Side-chain replacements in a minibinder against a nucleotidyl transferase domain protein

The target was a polymerase nucleotidyl transferase domain-containing protein from the Terrabacteria group: MTKAETETVKQLAIALPMNAIQSFCQRWQIAELSVFGSILRDDFNAESDVDFLYALKTNTRWRLSDLIDAEEELEKMLSRKVDLVGKTTIEQSHNWLRKQNILSSAKVIYEDE

The starting design was a 77-residue minibinder: RFEKLKKHIIYQTAYVAEGEATEEEAKRFIEEAEEEVKALGEEELYIALDFLKMAYNAKSKEEKAIIKAAMKKRFLN

Folding the sequences together gives this model.
Amino acid sequence: MTKAETETVKQLAIALPMNAIQSFCQRWQIAELSVFGSILRDDFNAESDVDFLYALKTNTRWRLSDLIDAEEELEKMLSRKVDLVGKTTIEQSHNWLRKQNILSSAKVIYEDE
Amino acid sequence: RFEKLKKHIIYQTAYVAEGEATEEEAKRFIEEAEEEVKALGEEELYIALDFLKMAYNAKSKEEKAIIKAAMKKRFLN
Repeated sequence: MTKAETETVKQLAIALPMNAIQSFCQRWQIAELSVFGSILRDDFNAESDVDFLYALKTNTRWRLSDLIDAEEELEKMLSRKVDLVGKTTIEQSHNWLRKQNILSSAKVIYEDE
Repeated sequence: RFEKLKKHIIYQTAYVAEGEATEEEAKRFIEEAEEEVKALGEEELYIALDFLKMAYNAKSKEEKAIIKAAMKKRFLN
């Protein structure tokens, strides 16, 4: 286990099932998964979504159905609403303030080799 | 599944209306959304799909802003 994974679990508003997340990322061909938003803040509560930022492995593409299936799987895993947001989508955004806020605050919880 | 598909179509519509999607991305959004909407057959989803198509077909920034505002009024309030 990487040092970042240990510190990420300790620093989040809720504990994440890191083994299940690792398996999930491997099955869905995710190269990097990060959390952002309220899970990193004090205002996180029982009604809060968990926001994930993902980057897919090179030459991997998801259809809309894949994105929805992956979100549903994470929701079952975590028993709360999940939003999966593509890192490339955020990096290409002309809304530089939103881009800055998400990318600078996101905490990596999974990274492939 | 219904709520997630609706959410993503609304998000895609805003993304297209804000000028952030390429022509190819917008066509792909529409194609994949059509496939999923047809599989579920819900009228509310066809309405959401219409907004995505209107955002794609809009020719000016003003038209895109009107479409985005109308979508927000229909689905988010």

The site centred on a helical stretch of the target, where nonpolar Leu64, Leu67 and Ile68 lay beside acidic Asp69, Glu71, Glu72 and Glu75. The target also contributed a strand bearing Val82 and Asp83, a basic loop with Arg61 and Arg63, and a polar patch of Thr89, Ser93 and His94. The binder met this surface with its first two helices and adjoining loops.

All structures and binding outcomes described here were predicted by computer rather than measured. Each step compared one replacement in the binder with the parent sequence, meaning the best design up to that point.

1. Glu32→Leu, in the binder's second helix, ranked far worse than the starting design. The glutamate had formed salt bridges with target Arg61 and Arg63 and a hydrogen bond to the backbone of Leu64. With leucine, no reliable binding arrangement emerged. A hydrocarbon side chain can neither pair with arginine nor accept a hydrogen bond, which probably explained the result. Glu32 was retained.

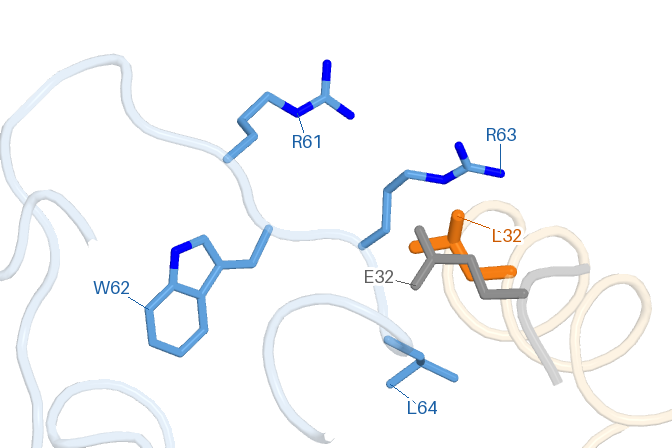
Glu32→Leu is shown with the old side chain in gray, the new one in orange, and target Arg61, Trp62, Arg63 and Leu64 in blue. Throughout, dashed lines are the polar contacts of just the one model drawn; the text follows the consensus of the predictions, so the two can differ.

2. Arg28→Glu, also in the second helix, made the modelled interaction stronger. The arginine had rested against target Arg61, bringing positive charges together, whereas the glutamate formed a salt bridge with it. Binder Phe29 also came to lie against target Leu64. Turning repulsion into attraction was the likely source of the gain, and this variant became the parent sequence.

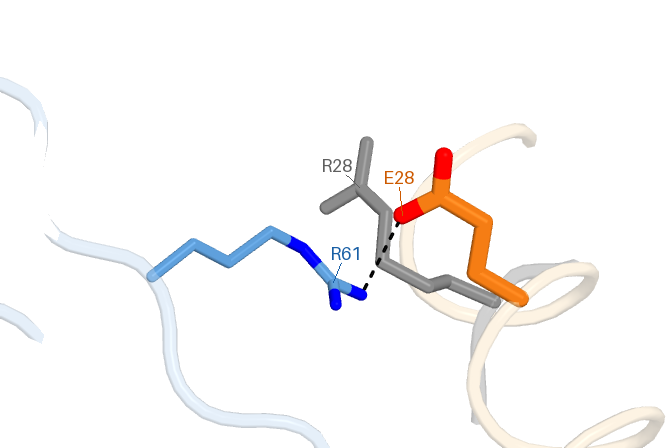
Arg28→Glu is shown beside target Arg61.

3. Ala69→Ser, in the fourth helix, left the ranking essentially unchanged. Neither residue made lasting contact with the target, so the added hydroxyl group had no evident partner there. The replacement was not carried forward.

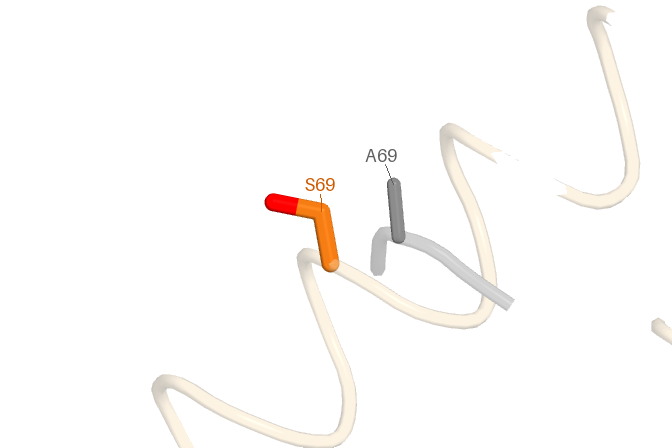
Ala69→Ser is shown with no target residue near enough to draw.

4. With Thr13→Ile, in the first helix, the design ranked worse. Neither side chain engaged the target consistently. Elsewhere, binder Tyr11 gained a hydrogen bond to target Asp83, while binder Phe29 lost contact with target Leu64. The larger, nonpolar residue may have shifted the binder's helices, but no direct contact accounted for the decline. Thr13 stayed.

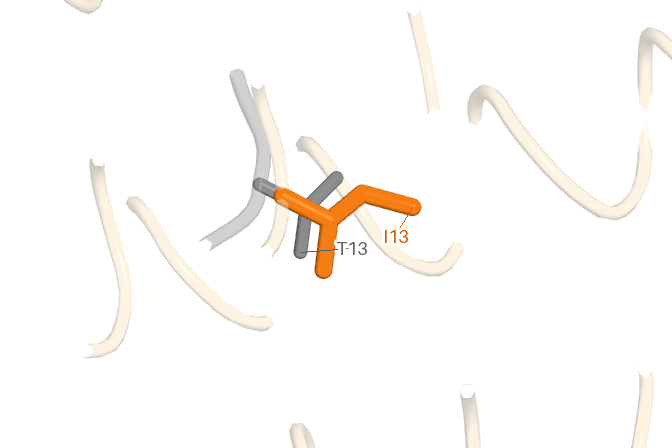
Thr13→Ile is shown without target residues, none being close enough.

5. Ala33→Leu, in the second helix, greatly weakened the modelled interaction. The alanine had only grazed target Leu64, and the leucine variant could not be placed on the target with confidence. Enlarging a side chain near a hydrophobic partner can add useful contact, but only if there is room, and here there may have been little. The parent sequence kept its alanine.

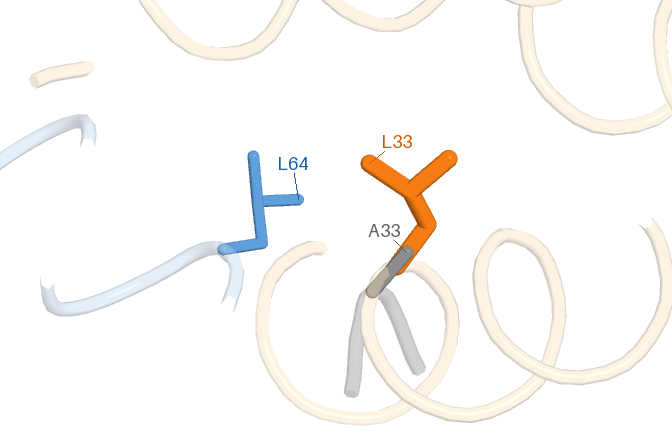
Ala33→Leu is shown next to target Leu64.

6. Lys4→Asp, in the first helix, ranked far below the parent sequence. The lysine had lain against target Ile68, formed salt bridges with Glu71 and Glu75, and donated a hydrogen bond to the backbone of Val82. The aspartate variant gave no dependable complex and was discarded. Its short side chain presumably offered little packing while bringing negative charge to an acidic surface.

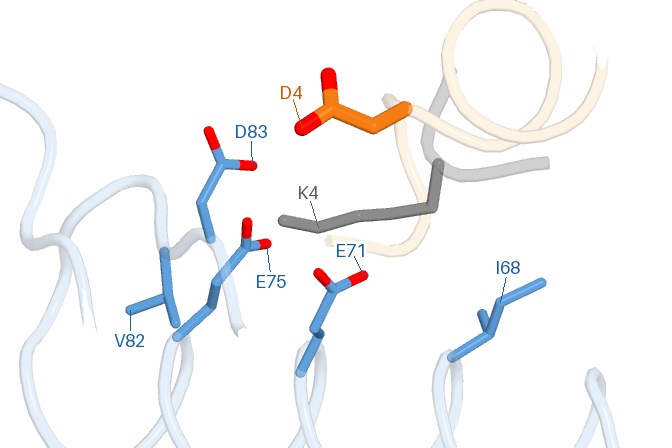
Lys4→Asp is overlaid on the earlier design's pose, with target Ile68, Glu71, Glu75, Val82 and Asp83.

7. Lys4→Trp made the modelled interaction much weaker. Tryptophan could not reproduce the lysine's salt bridges to target Glu71 and Glu75, and the binder's placement became too uncertain to assign new contacts. The broad, rigid ring may have fitted poorly where a flexible chain had run alongside target Ile68. The parent sequence was unchanged.

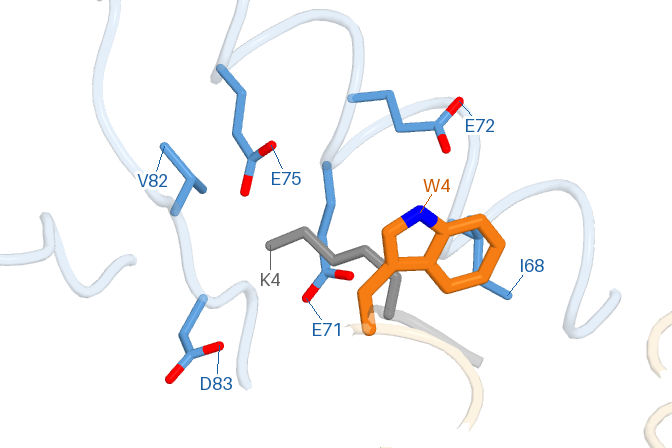
Lys4→Trp is overlaid on the earlier design's pose, near target Ile68, Glu71, Glu72 and Glu75.

8. After Glu35→Asn, in the second helix, the design ranked far worse. The glutamate had made a salt bridge with target Arg63, and the variant had no well-defined position on the target. Asparagine is polar but shorter and uncharged, so the result suggested a need for negative charge, reach or both. Glu35 was kept.

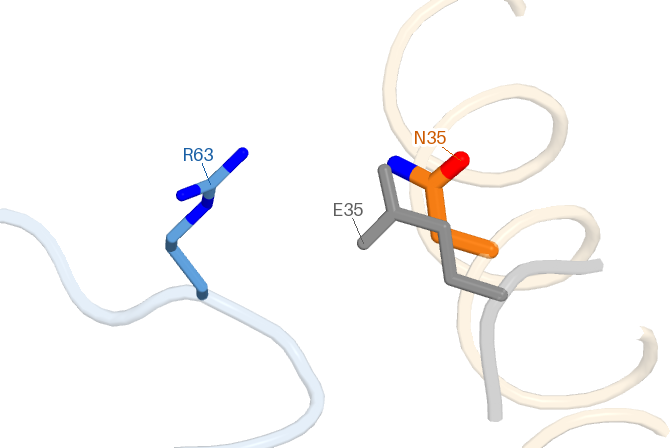
Glu35→Asn is shown with target Arg63.

9. Lys7→His, in the first helix, weakened the modelled interaction. Lysine had paired with the carboxylates of target Glu71 and Asp83, whereas histidine merely brushed Asp83. Binder His8 gained contact with target Ile68, but binder Phe29 parted from target Leu64, and binder Glu32 lost its salt bridge to target Arg61. Shorter and mostly neutral, histidine was probably a poor substitute between acidic groups. It was not adopted.

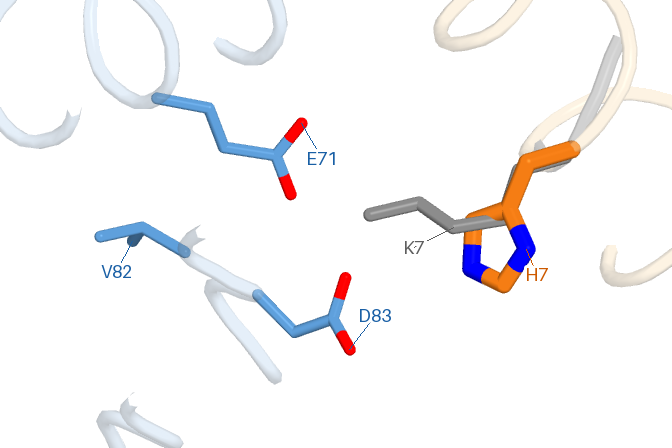
Lys7→His is shown with target Glu71, Val82 and Asp83.

10. Leu5→Trp, in the first helix, ranked much worse. The leucine had nestled against target Leu64 and Ile68, but no trustworthy complex was obtained with tryptophan. Both side chains are hydrophobic, so size and shape were the more likely difficulty. Leu5 remained.

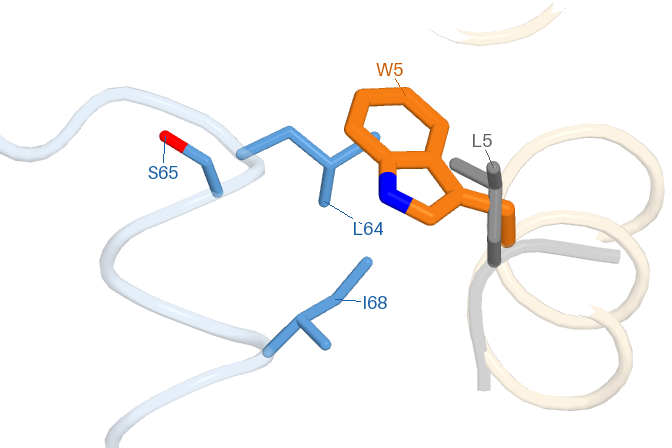
Leu5→Trp is shown beside target Leu64, Ser65 and Ile68.

11. With Arg1→Ile, at the binder's amino terminus, the modelled interaction became far weaker. Arginine had lain against target Ile68 while forming salt bridges with Asp69 and Glu72. The variant's binding arrangement was unresolved, and it was set aside. Isoleucine could in principle supply nonpolar contact, so the missing charge and length probably mattered.

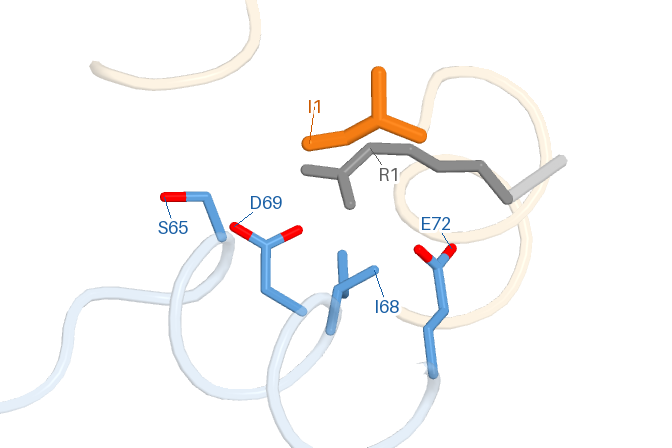
Arg1→Ile is shown with target Ser65, Ile68, Asp69 and Glu72.

12. His8→Ser, in the first helix, dropped the design far down the ranking. The histidine had fitted against target Leu64, Leu67 and Glu71 and hydrogen-bonded to that glutamate. With serine, the binder could not be positioned reliably. Serine can form hydrogen bonds, but was probably too small to span the nonpolar and acidic parts of the site. His8 was retained.

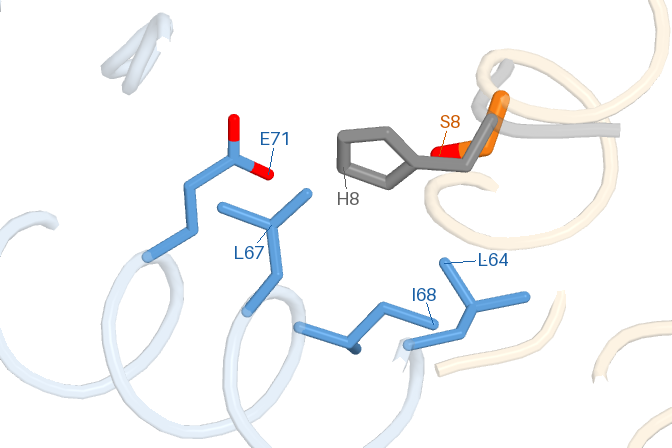
His8→Ser is shown among target Leu64, Leu67, Ile68 and Glu71.

13. Leu5→Pro sharply weakened the modelled interaction. In place of the leucine's packing against target Leu64 and Ile68, there was no convincing interface to inspect. Proline has less reach, lacks a backbone amide hydrogen and restricts backbone geometry, so it may have disturbed both the contact and the first helix. It was not carried forward.

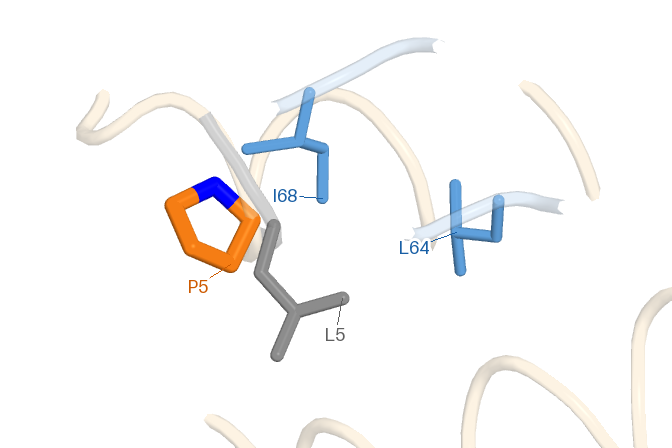
Leu5→Pro is overlaid on the earlier design's pose, with target Leu64 and Ile68.

14. Tyr11→Arg, in the first helix, ranked better than the parent sequence. The tyrosine had made only marginal contact with target Asp83, while the arginine formed a salt bridge with it. A long, positive side chain apparently suited this acidic strand residue, which binder Lys7 also engaged from one helical turn away. Arg11 joined Glu28 in the parent sequence.

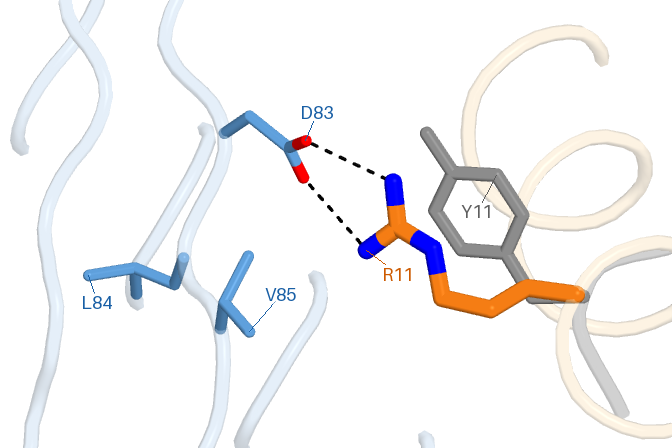
Tyr11→Arg is shown beside target Asp83, Leu84 and Val85.

15. Glu32→Lys left the modelled interaction far weaker. The glutamate had paired with target Arg61 and Arg63 and hydrogen-bonded to the Leu64 backbone, and the lysine variant yielded no reliable complex. Repulsion from the arginines may have contributed, but since neutral leucine had also fared badly, loss of the carboxylate was the simplest common explanation. Glu32 again stayed.

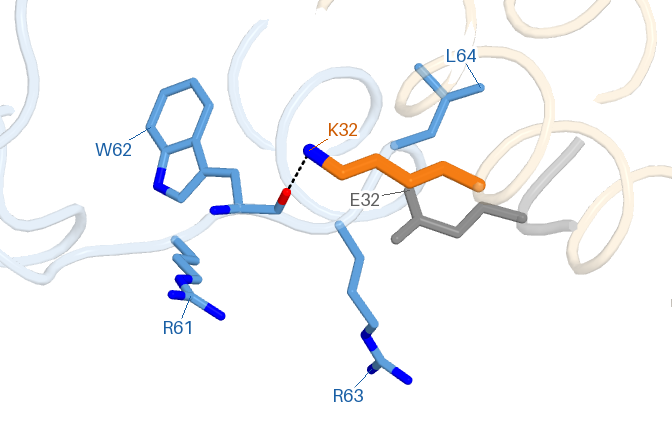
Glu32→Lys is shown with target Arg61, Trp62, Arg63 and Leu64.

16. Glu20→Ala, in the loop between the first two helices, made no appreciable difference to the ranking. The glutamate's hydrogen bonds to target Ser93 and the His94 backbone gave way to alanine contacts with target Thr89 and Ser93. Meanwhile, the backbone of binder Glu18 gained a hydrogen bond to that of target His94. These new contacts may have offset the loss. The parent sequence kept Glu20.

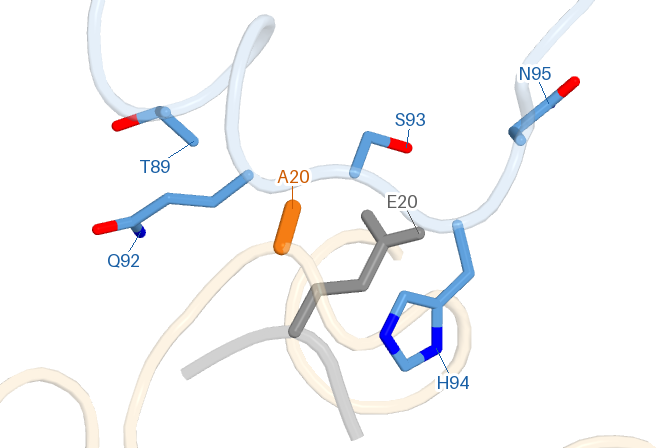
Glu20→Ala is shown near target Thr89, Gln92, Ser93, His94 and Asn95.

17. With Lys4→Leu, the modelled interaction grew stronger. Leucine preserved the packing against target Ile68, Glu71, Glu72 and Glu75, although the salt bridges and the hydrogen bond to the Val82 backbone were lost. The backbone of binder Arg1 also gained a hydrogen bond to target Glu72. Taken with the aspartate and tryptophan results, obtained before Arg11 was present, this suggested that a well-fitting aliphatic chain mattered more here than positive charge. Leu4 entered the parent sequence.

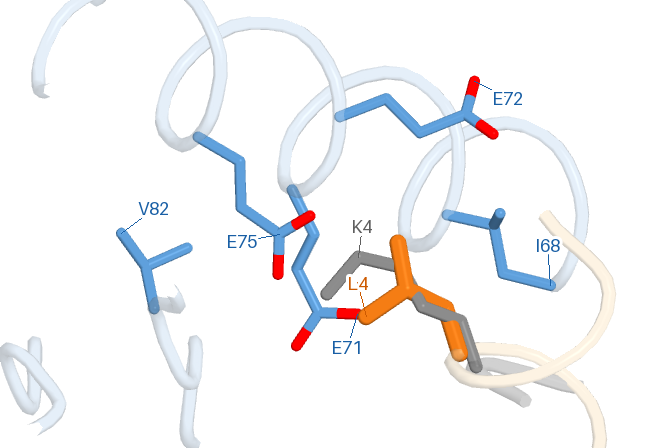
Lys4→Leu is shown with target Ile68, Glu71, Glu72, Glu75 and Val82.

18. Glu20→Asp ranked about level with the parent sequence. The shorter acid kept the hydrogen bonds to target Ser93 and the His94 backbone, and exchanged packing against His94 for a further hydrogen bond to it. The backbone of binder Gly19 also hydrogen-bonded to target His94. These additions brought no clear benefit, perhaps because such bonds compete with water, and Glu20 was retained.

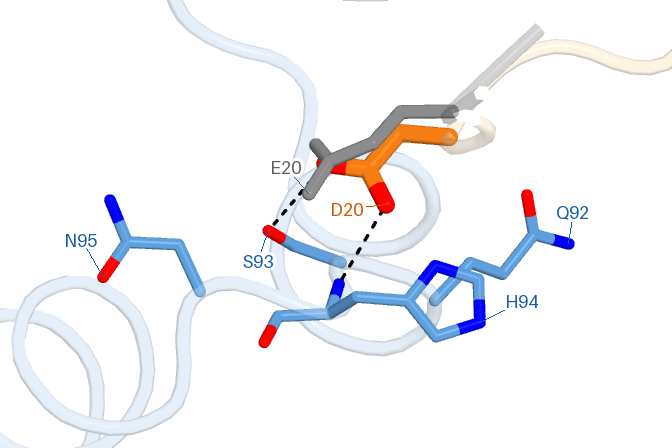
Glu20→Asp is shown beside target Gln92, Ser93, His94 and Asn95.

The best design overall combined Arg28→Glu, Tyr11→Arg and Lys4→Leu. It ranked far better than the starting design, and its interface was predicted with confidence. Its sequence was: RFELLKKHIIRQTAYVAEGEATEEEAKEFIEEAEEEVKALGEEELYIALDFLKMAYNAKSKEEKAIIKAAMKKRFLN

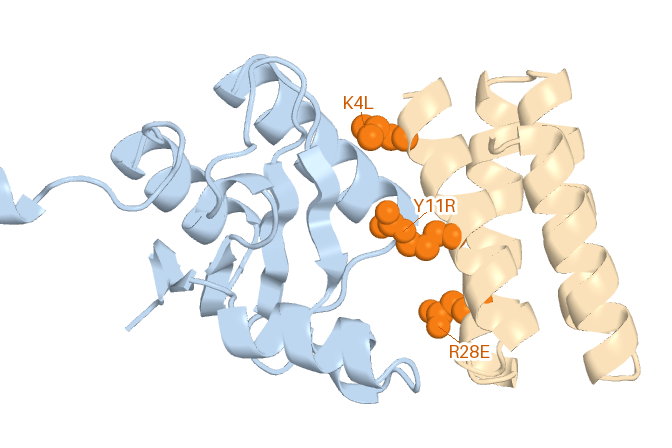
The final complex is shown with the target in pale blue, the binder in pale orange, and the side chains introduced by Lys4→Leu, Tyr11→Arg and Arg28→Glu as orange spheres.

The predictions favored a binder with oppositely charged regions around a closely fitted nonpolar centre. At the amino terminus and along the first helix, they favored long, positive side chains: binder Arg1 for target Asp69 and Glu72, binder Lys7 for target Glu71 and Asp83, and binder Arg11 for target Asp83. On the second helix they favored acids, with binder Glu28 facing target Arg61 and binder Glu32 and Glu35 facing target Arg63. Around target Leu64, Leu67 and Ile68, the preferred binder residues were leucines at positions 4 and 5 and, at position 8, a histidine able both to pack and to hydrogen-bond.

The same predictions argued against removing the binder's charges at positions 1, 7, 32 and 35, or placing positive charge at 28 or 32. They also disfavored tryptophan at 4 or 5, aspartate at 4, proline at 5, serine at 8, and the larger side chains tried at 13 and 33. Binder positions 20 and 69 tolerated the replacements tested without benefiting from them. The predicted gains came where a side chain better matched the charge or shape of the target surface it faced.